The target is a DUF4304 domain-containing protein from Pseudomonadota.

Target sequence: MSREGDLMRKALRRHLLPALAHLGFVGKSSKFQRLLPDWQDLLAIQYFRYGGSFILEFGRRERGPLSTSWGPVVPEEKLDVVYISPGERGRLQETEAEARDLFAGFSFEGFGEDFSKYEALAMRVATLLPQVDAWLSQRVKGPNIHAL

Starting minibinder: MSLLLNALKYFKKNKDKIDEEDIAQFVFIIVNEFFFYDDDDDDEEGSFLFNLSDEERELILEILRRGIVIAANRGDIDYVKNVIYMYDTFKKSQ

Computed backbone of the complex, before any changes:
């Protein structure tokens, strides 16, 4: 594991995960769900394997187990965002032109050993979570939301 | 990994009659498994790439090729670029 990745994860755990919990998301470290009467919201923090960046990916589906033609029935508690159809998913990314693609995440490359840089990024991403909530509930597409 | 393996098994059996939405979803499964990781633990970062058989690798490449065509037909040029990058990166991972 990279040192920068470890520091980023620590900062996200400190500043982003409490903000997710405030919105009603329940999870351990990177995969979360929020259960509503009629909906299941799924969210994941995903790190780019070939660089120092991450995105949030999320989607809303109807409550209940998932049945597909290509796999076994998956209970609601075992689902994550990858099971949601691509057209029903959103991603939280940077607002620039680079945010148009799957790999234009929030970058921590070059932050080195200065933990305050990781904290600043985590806190900034936490301030963007209202955009996620608005998209899930009303399909309002804020400046950091990327959807297909 | 079991999600990906289920998708590959289904694709192999049903390749000429698979729904385009299933192909699109299989592409995203491949994306999430090989180009992103979650913060769950340990050594998942490369172990999947090293554990695939030659047949499994060819099935993945075929799914990605079909995904490129589907995305292009839908006019999603940015997604086409991303899937081409993924195809090239995956192919060169040997």
């Amino acid at each position: 594991m990279s040192r920068e990745g470890d520091l980023m994860r620590k900062a996200l755990r400190r500043h982003l995960l409490p903000a997710l919990a405030h919105l009603g998301f329940v999870g351990k470290s990177s995969k979360f769900q929020r259960l509503l009467p009629d909906w299941q919201d799924l969210l994941a923090i995903q790190y780019f394997r070939y660089g120092g960046s991450f995105i949030l990916e999320f989607g809303r589906r109807e409550r209940g187990p998932l049945s597909t033609s290509w796999g076994p029935v998956v209970p609601e508690e075992k689902l994550d965002v990858v099971y949601i159809s691509p057209g029903e998913r959103g991603r939280l990314q940077e607002t620039e032109a680079e945010a148009r693609d799957l790999f234009a995440g929030f970058s921590f490359e070059g932050f080195g050993e200065d933990f305050s840089k990781y904290e600043a990024l985590a806190m900034r991403v936490a301030t963007l979570l209202p955009q996620v909530d608005a998209w899930l509930s009303q399909r309002v597409k804020g400046p950091n939301i990327h959807a297909l | 990994m079991s999600l990906l393996l289920n998708a590959l098994k289904y694709f192999k059996k049903n390749k000429d009659k698979i729904d385009e939405e299933d192909i699109a979803q299989f592409v995203f499964i491949i994306v999430n498994e090989f180009f992103f990781y979650d913060d769950d633990d340990d050594d998942e970062e490369g172990s999947f790439l090293f554990n695939l058989s030659d047949e499994e690798r060819e099935l993945i490449l075929e799914i990605l090729r079909r995904g490129i065509v589907i995305a292009a037909n839908r006019g999603d040029i940015d997604y086409v670029k991303n899937v081409i990058y993924m195809y090239d990166t995956f192919k060169k991972s040997q």

All structures and outcomes here are model predictions, and none has been checked by experiment.

## Mutant 1: Gln25Glu

Gln25Glu outperforms the starting design in silico and becomes the current lead. In the binder's second helix, Gln25 lies against target Trp70 and hydrogen-bonds to the backbone of Val82 and Tyr83. Glutamate instead hydrogen-bonds to target Ser85 and touches Pro86. The serine hydroxyl may suit a carboxylate well, though new contacts from binder Phe34, Asp38 and Asp40 could also contribute.

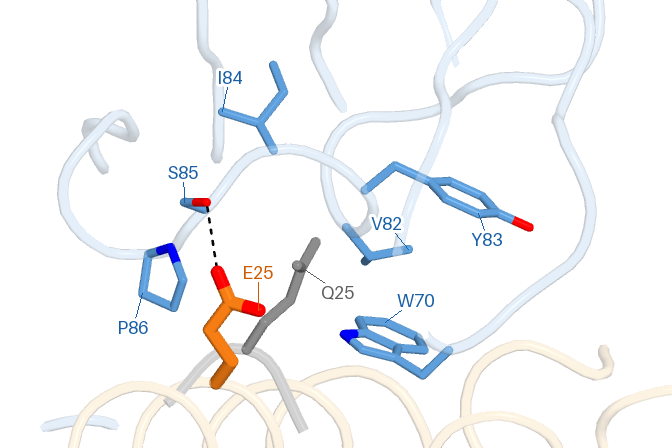
Gln25Glu near target Trp70, Ser85 and Pro86, with the old side chain gray, the new one orange and target residues blue. The close-ups each come from a single predicted structure, whose polar contacts are dashed; the text counts only contacts that most of the models share.

## Mutant 2: Tyr37Gly

Tyr37Gly underperforms the current lead by a wide margin in silico. The binder's loop residue Tyr37 pairs its backbone with target Tyr47 and contacts Met1, Tyr47 and Arg49. With glycine, no reliable complex is predicted, probably because the ring is gone and the loop is more flexible.

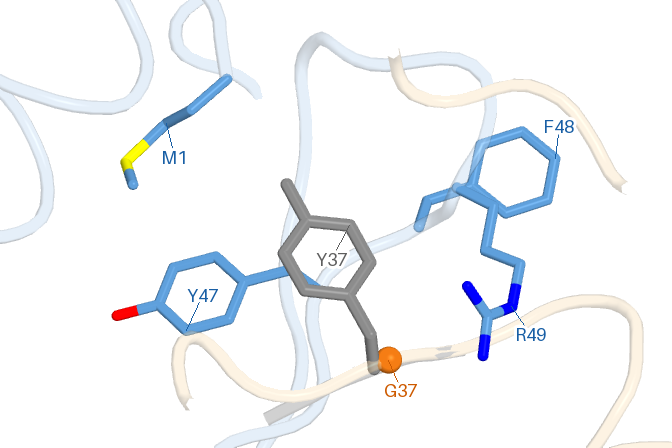
Tyr37Gly with target Met1, Tyr47, Phe48 and Arg49.

## Mutant 3: Asn32Gln

Asn32Gln falls far short of the current lead in silico. From the second helix, Asn32 hydrogen-bonds to target Gln46, Glu57 and Arg89 while touching Val82. Glutamine keeps only Gln46 and Val82, and binder Phe28 shifts off target Leu102 and Leu148. One extra methylene apparently puts the amide out of register with its partners.

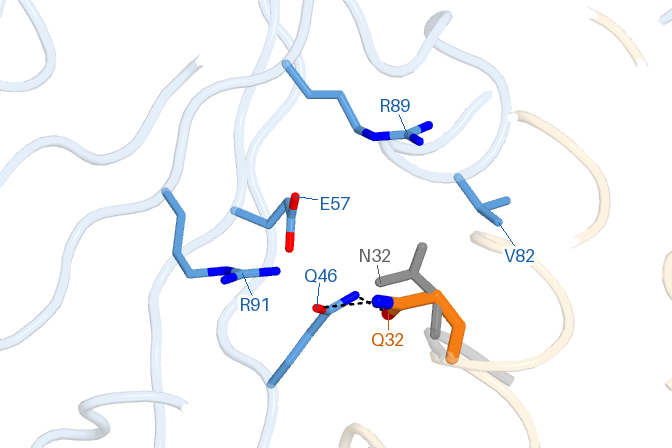
Asn32Gln with target Gln46, Glu57, Val82 and Arg89.

## Mutant 4: Asp40Phe

In silico, Asp40Phe underperforms the current lead. Asp40, in the binder's acidic loop, hydrogen-bonds to the backbone of target Ser29, Ser30 and Lys31 and to both serine side chains. Phenylalanine has no polar group to replace the carboxylate and merely grazes target Arg9.

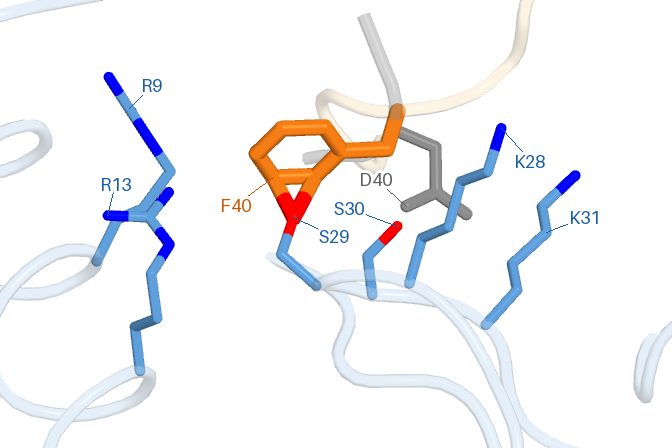
Asp40Phe with target Arg9, Ser29, Ser30 and Lys31.

## Mutant 5: Asn32Leu + Tyr37Gly

Asn32Leu + Tyr37Gly heavily underperforms in silico, and the model cannot place the binder with confidence. Leucine cannot make Asn32's hydrogen bonds to target Gln46, Glu57 and Arg89. However, Tyr37Gly alone has the same effect, so the cost of leucine is unknown.

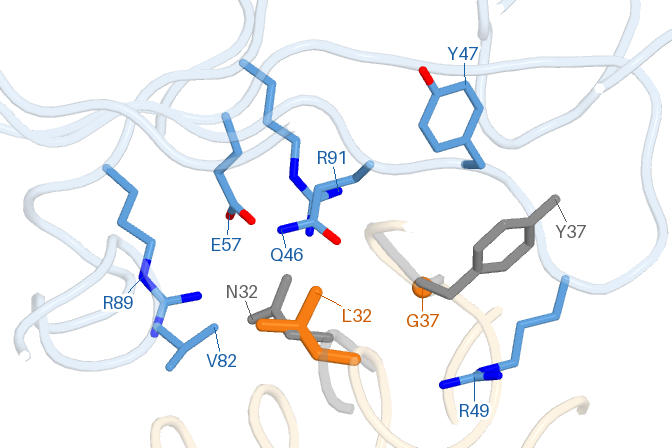
Asn32Leu + Tyr37Gly with target Gln46, Tyr47, Arg49, Glu57 and Arg89.

## Mutant 6: Phe26Tyr

Phe26Tyr underperforms the current lead in silico. Phe26, in the second helix, rests against target Trp70, whereas tyrosine makes no lasting contact. Binder Ala7 also leaves Trp70, and binder Asn32 loses its bonds to target Gln46 and Arg89. The added hydroxyl may fit this nonpolar contact poorly and shift the binder.

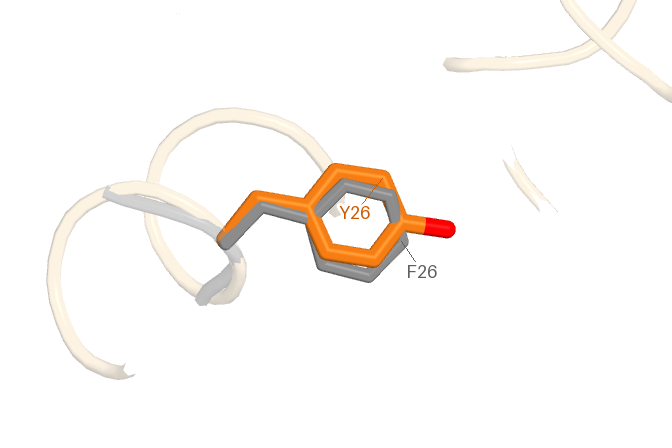
Phe26Tyr, with the old binder superimposed on the new pose and no target residue near enough to draw.

## Mutant 7: Asp38Gln

Asp38Gln performs on a par with the current lead in silico and is not kept. In the acidic loop, Asp38 forms a salt bridge with target Lys31 and a hydrogen bond to Ser30. Glutamine hydrogen-bonds to target Lys31 and Gln46, while binder Asn32 loses its Gln46 bond. A neutral polar side chain seems an even trade here.

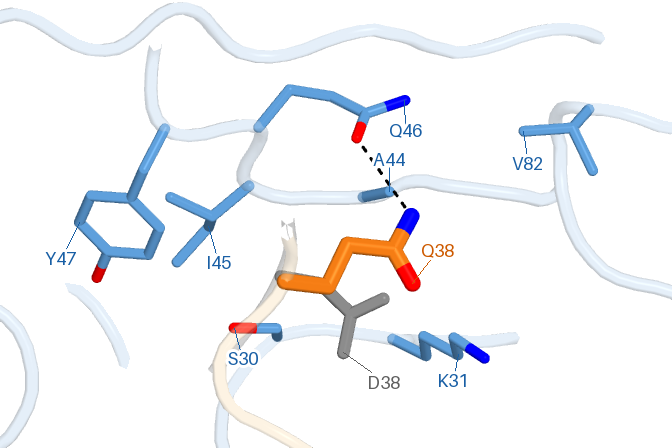
Asp38Gln with target Ser30, Lys31 and Gln46.

## Mutant 8: Leu3Ala

Leu3Ala outperforms the current lead in silico and replaces it. Both residues, in the binder's first helix, touch target Trp70, Val82 and Tyr83. The smaller one may let the helices settle differently: binder Asn6 reaches target Pro72, Ile29 meets Val82, and Glu25 gains a hydrogen bond to Trp70. In exchange, binder Ala7 leaves Trp70 and Glu25 leaves Pro86.

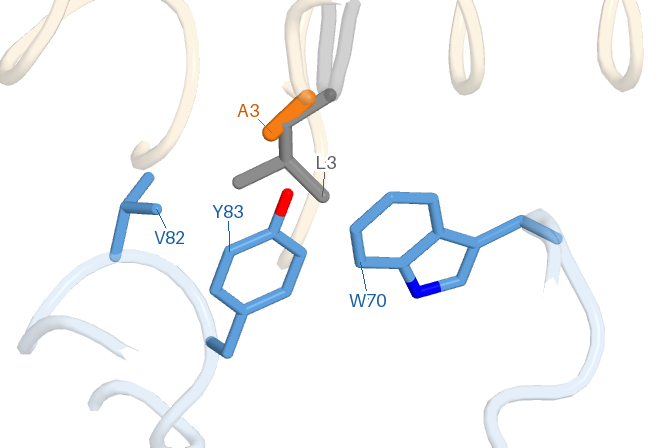
Leu3Ala with target Trp70, Val82 and Tyr83.

## Mutant 9: Phe35Tyr

With Phe35Tyr, the design underperforms badly in silico. Phe35 ends the second helix, pairing its backbone with target Arg49 and lying against Tyr50 and Phe103. Tyrosine keeps all this and adds target Phe48 and Leu102, but binder Phe28 loses Leu102 and Leu148. A polar tip in this hydrophobic cluster plausibly costs more than the extra contacts return.

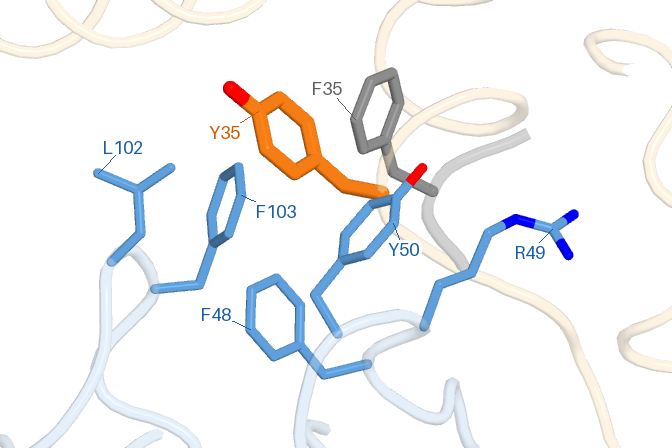
Phe35Tyr with target Phe48, Arg49, Tyr50, Leu102 and Phe103.

## Mutant 10: Asn6Leu + Tyr37Asn

Asn6Leu + Tyr37Asn underperforms the current lead in silico. In the first helix, Leu6 touches target Trp70 and Pro72 just as asparagine does. Asn37 keeps the backbone pairing with target Tyr47 but loses the ring's packing against Tyr47, Phe48 and Arg49. That loss is the likelier cause, though neither mutation is tried alone.

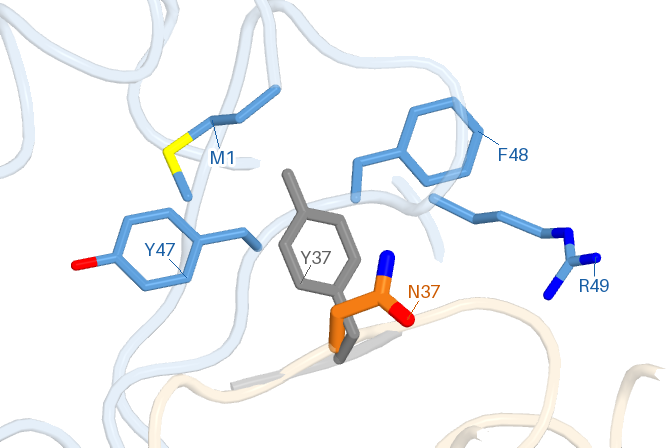
Tyr37Asn with target Tyr47, Phe48 and Arg49.

## Mutant 11: Tyr10Met + Leu49Ala

Tyr10Met + Leu49Ala sharply underperforms in silico. Met10, in the first helix, preserves tyrosine's contacts with target Ser69 and Trp70, and binder loop position 49 has no persistent target contact either way. A few contacts change elsewhere, but they do not explain so large a drop or show which mutation causes it.

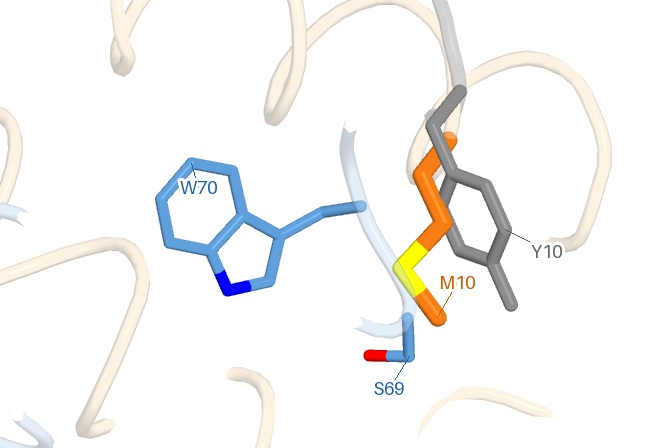
Tyr10Met with target Ser69 and Trp70.

## Mutant 12: Ala24Asn + Tyr79Gln

Ala24Asn + Tyr79Gln outperforms the current lead in silico, and both mutations are carried forward. Position 24, in the second helix, stays clear of the target. In the fourth helix, Tyr79's contact with target Leu102 gives way to a Gln79 hydrogen bond with Arg100, and binder Asn82 gains one to the Leu102 backbone. These polar links could explain the gain, but the mutations are not separated.

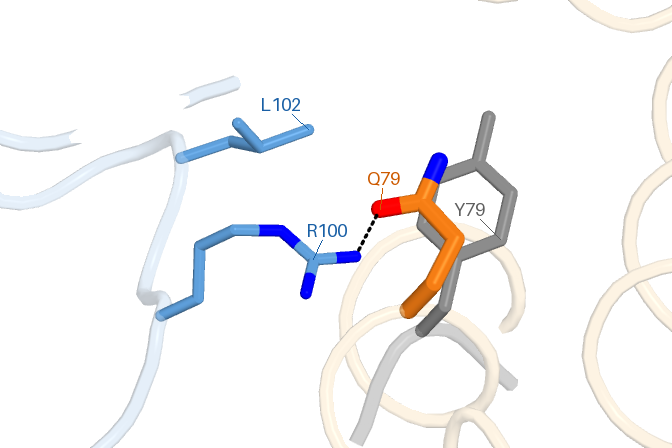
Tyr79Gln with target Arg100 and Leu102.

## Mutant 13: Phe35Lys

Phe35Lys drastically underperforms the current lead in silico, leaving no dependable predicted complex. It replaces the ring against target Tyr50 and Phe103 with a flexible, positively charged chain beside Arg49. Like the tyrosine result, this suggests a site that disfavors polar groups.

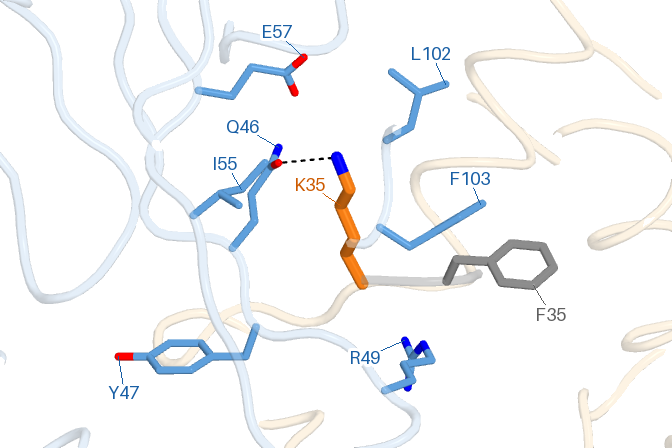
Phe35Lys with target Arg49, Leu102 and Phe103.

## Mutant 14: Asn6Glu

Asn6Glu is level with the current lead in silico, so asparagine stays. Binder Asn6 now touches target Trp70 and Gly71, while glutamate touches Trp70 and Pro72. The new charge finds no salt-bridge partner, which may be why it matters little.

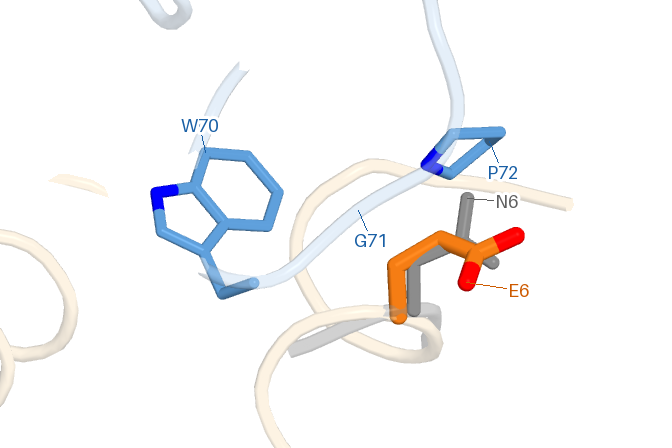
Asn6Glu with target Trp70, Gly71 and Pro72.

## Mutant 15: Phe34Leu

Phe34Leu roughly matches the current lead in silico and is not adopted. Leucine, near the end of the second helix, loses the ring's contact with target Tyr50 but keeps the backbone hydrogen bond to Arg49, and binder Glu33 adds another. The backbone appears to matter more here than the ring.

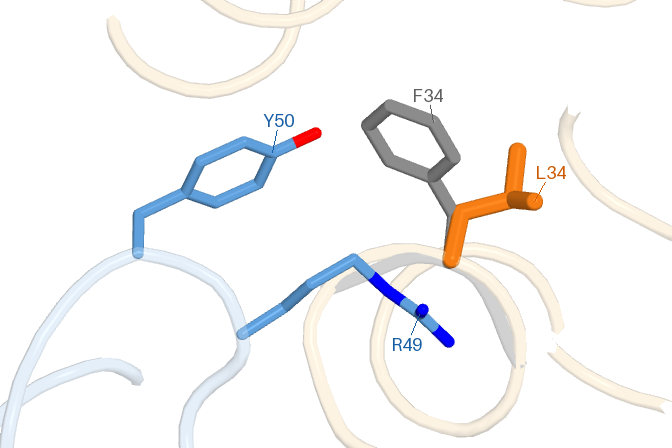
Phe34Leu with target Arg49 and Tyr50.

## Mutant 16: Asn6Glu + Glu45Asn

In silico, Asn6Glu + Glu45Asn makes no real difference, and the current lead stands. Binder Glu6 again touches target Trp70 and Pro72, while loop position 45 engages the target with neither side chain. Since Asn6Glu alone is neutral, Glu45Asn seems neutral too.

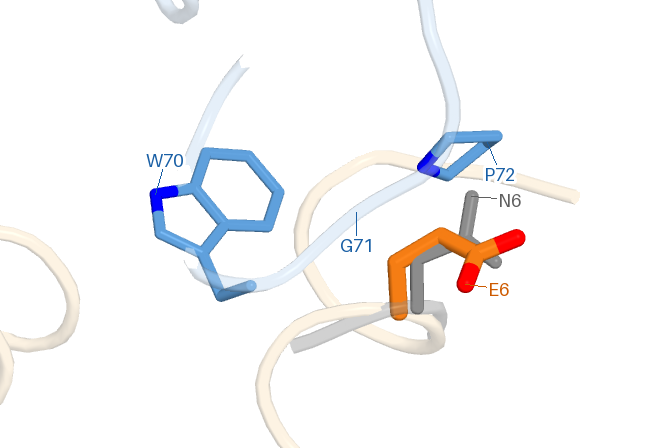
Asn6Glu with target Trp70, Gly71 and Pro72.

## Mutant 17: Phe26Val + Phe28Gln

Phe26Val + Phe28Gln greatly underperforms the current lead in silico. Both sit in the second helix. Val26 still reaches target Trp70, but Gln28 keeps only Pro86 from the Pro86, Leu102 and Leu148 patch that phenylalanine covers. Binder Ala3 also loses its contacts. Reduced hydrophobic packing is a plausible cause, with each mutation's share unresolved.

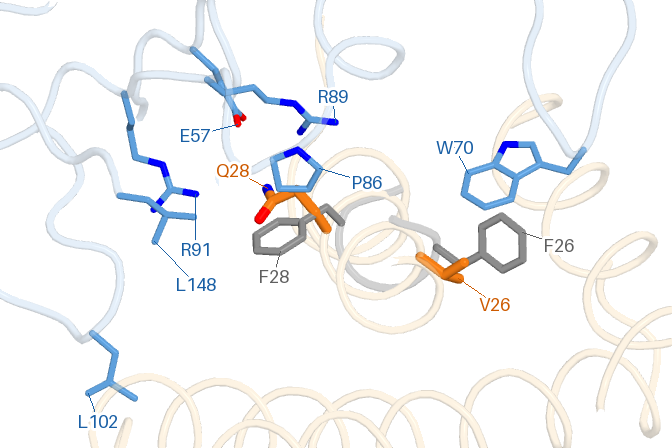
Phe26Val + Phe28Gln with target Trp70, Pro86, Leu102 and Leu148.

## The final design

The best design is mutant 12, which carries Leu3Ala + Ala24Asn + Gln25Glu + Tyr79Gln. It far outperforms the start in silico, and its interface is predicted with confidence.

Final sequence: MSALLNALKYFKKNKDKIDEEDINEFVFIIVNEFFFYDDDDDDEEGSFLFNLSDEERELILEILRRGIVIAANRGDIDQVKNVIYMYDTFKKSQ

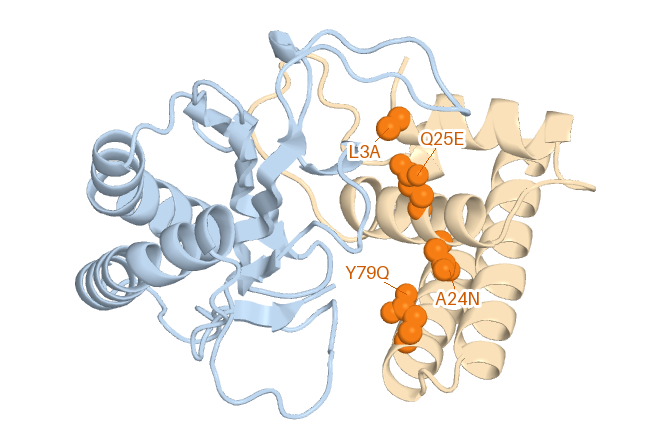
The final complex, with the target pale blue, the binder pale orange and side chains that differ from the start as orange spheres.

The predictions favor a binder whose second helix and following loop carry the interface. At its center, binder Phe35 meets target Tyr50 and Phe103, Phe36 fills the neighboring hydrophobic surface, and Tyr37 lies against target Tyr47 and Arg49, with backbone pairing at positions 35 and 37. Binder Phe28 covers target Pro86, Leu102 and Leu148. Around target Trp70, the favored binder residues are a small Ala3, a nonpolar Phe26 and an acidic Glu25.

Polar contacts favor precise lengths and partners: the binder's short Asn32 for target Gln46, Glu57 and Arg89, and Asp40 for target Ser29 to Lys31. Binder Gln79 beside target Arg100 is supported only together with Asn24. Binder positions 6, 34, 38 and 45 tolerate some change. The predictions argue against adding a hydroxyl at 26 or 35, placing lysine at 35, lengthening Asn32, removing the ring at 37 or putting a bulky hydrophobe at 40.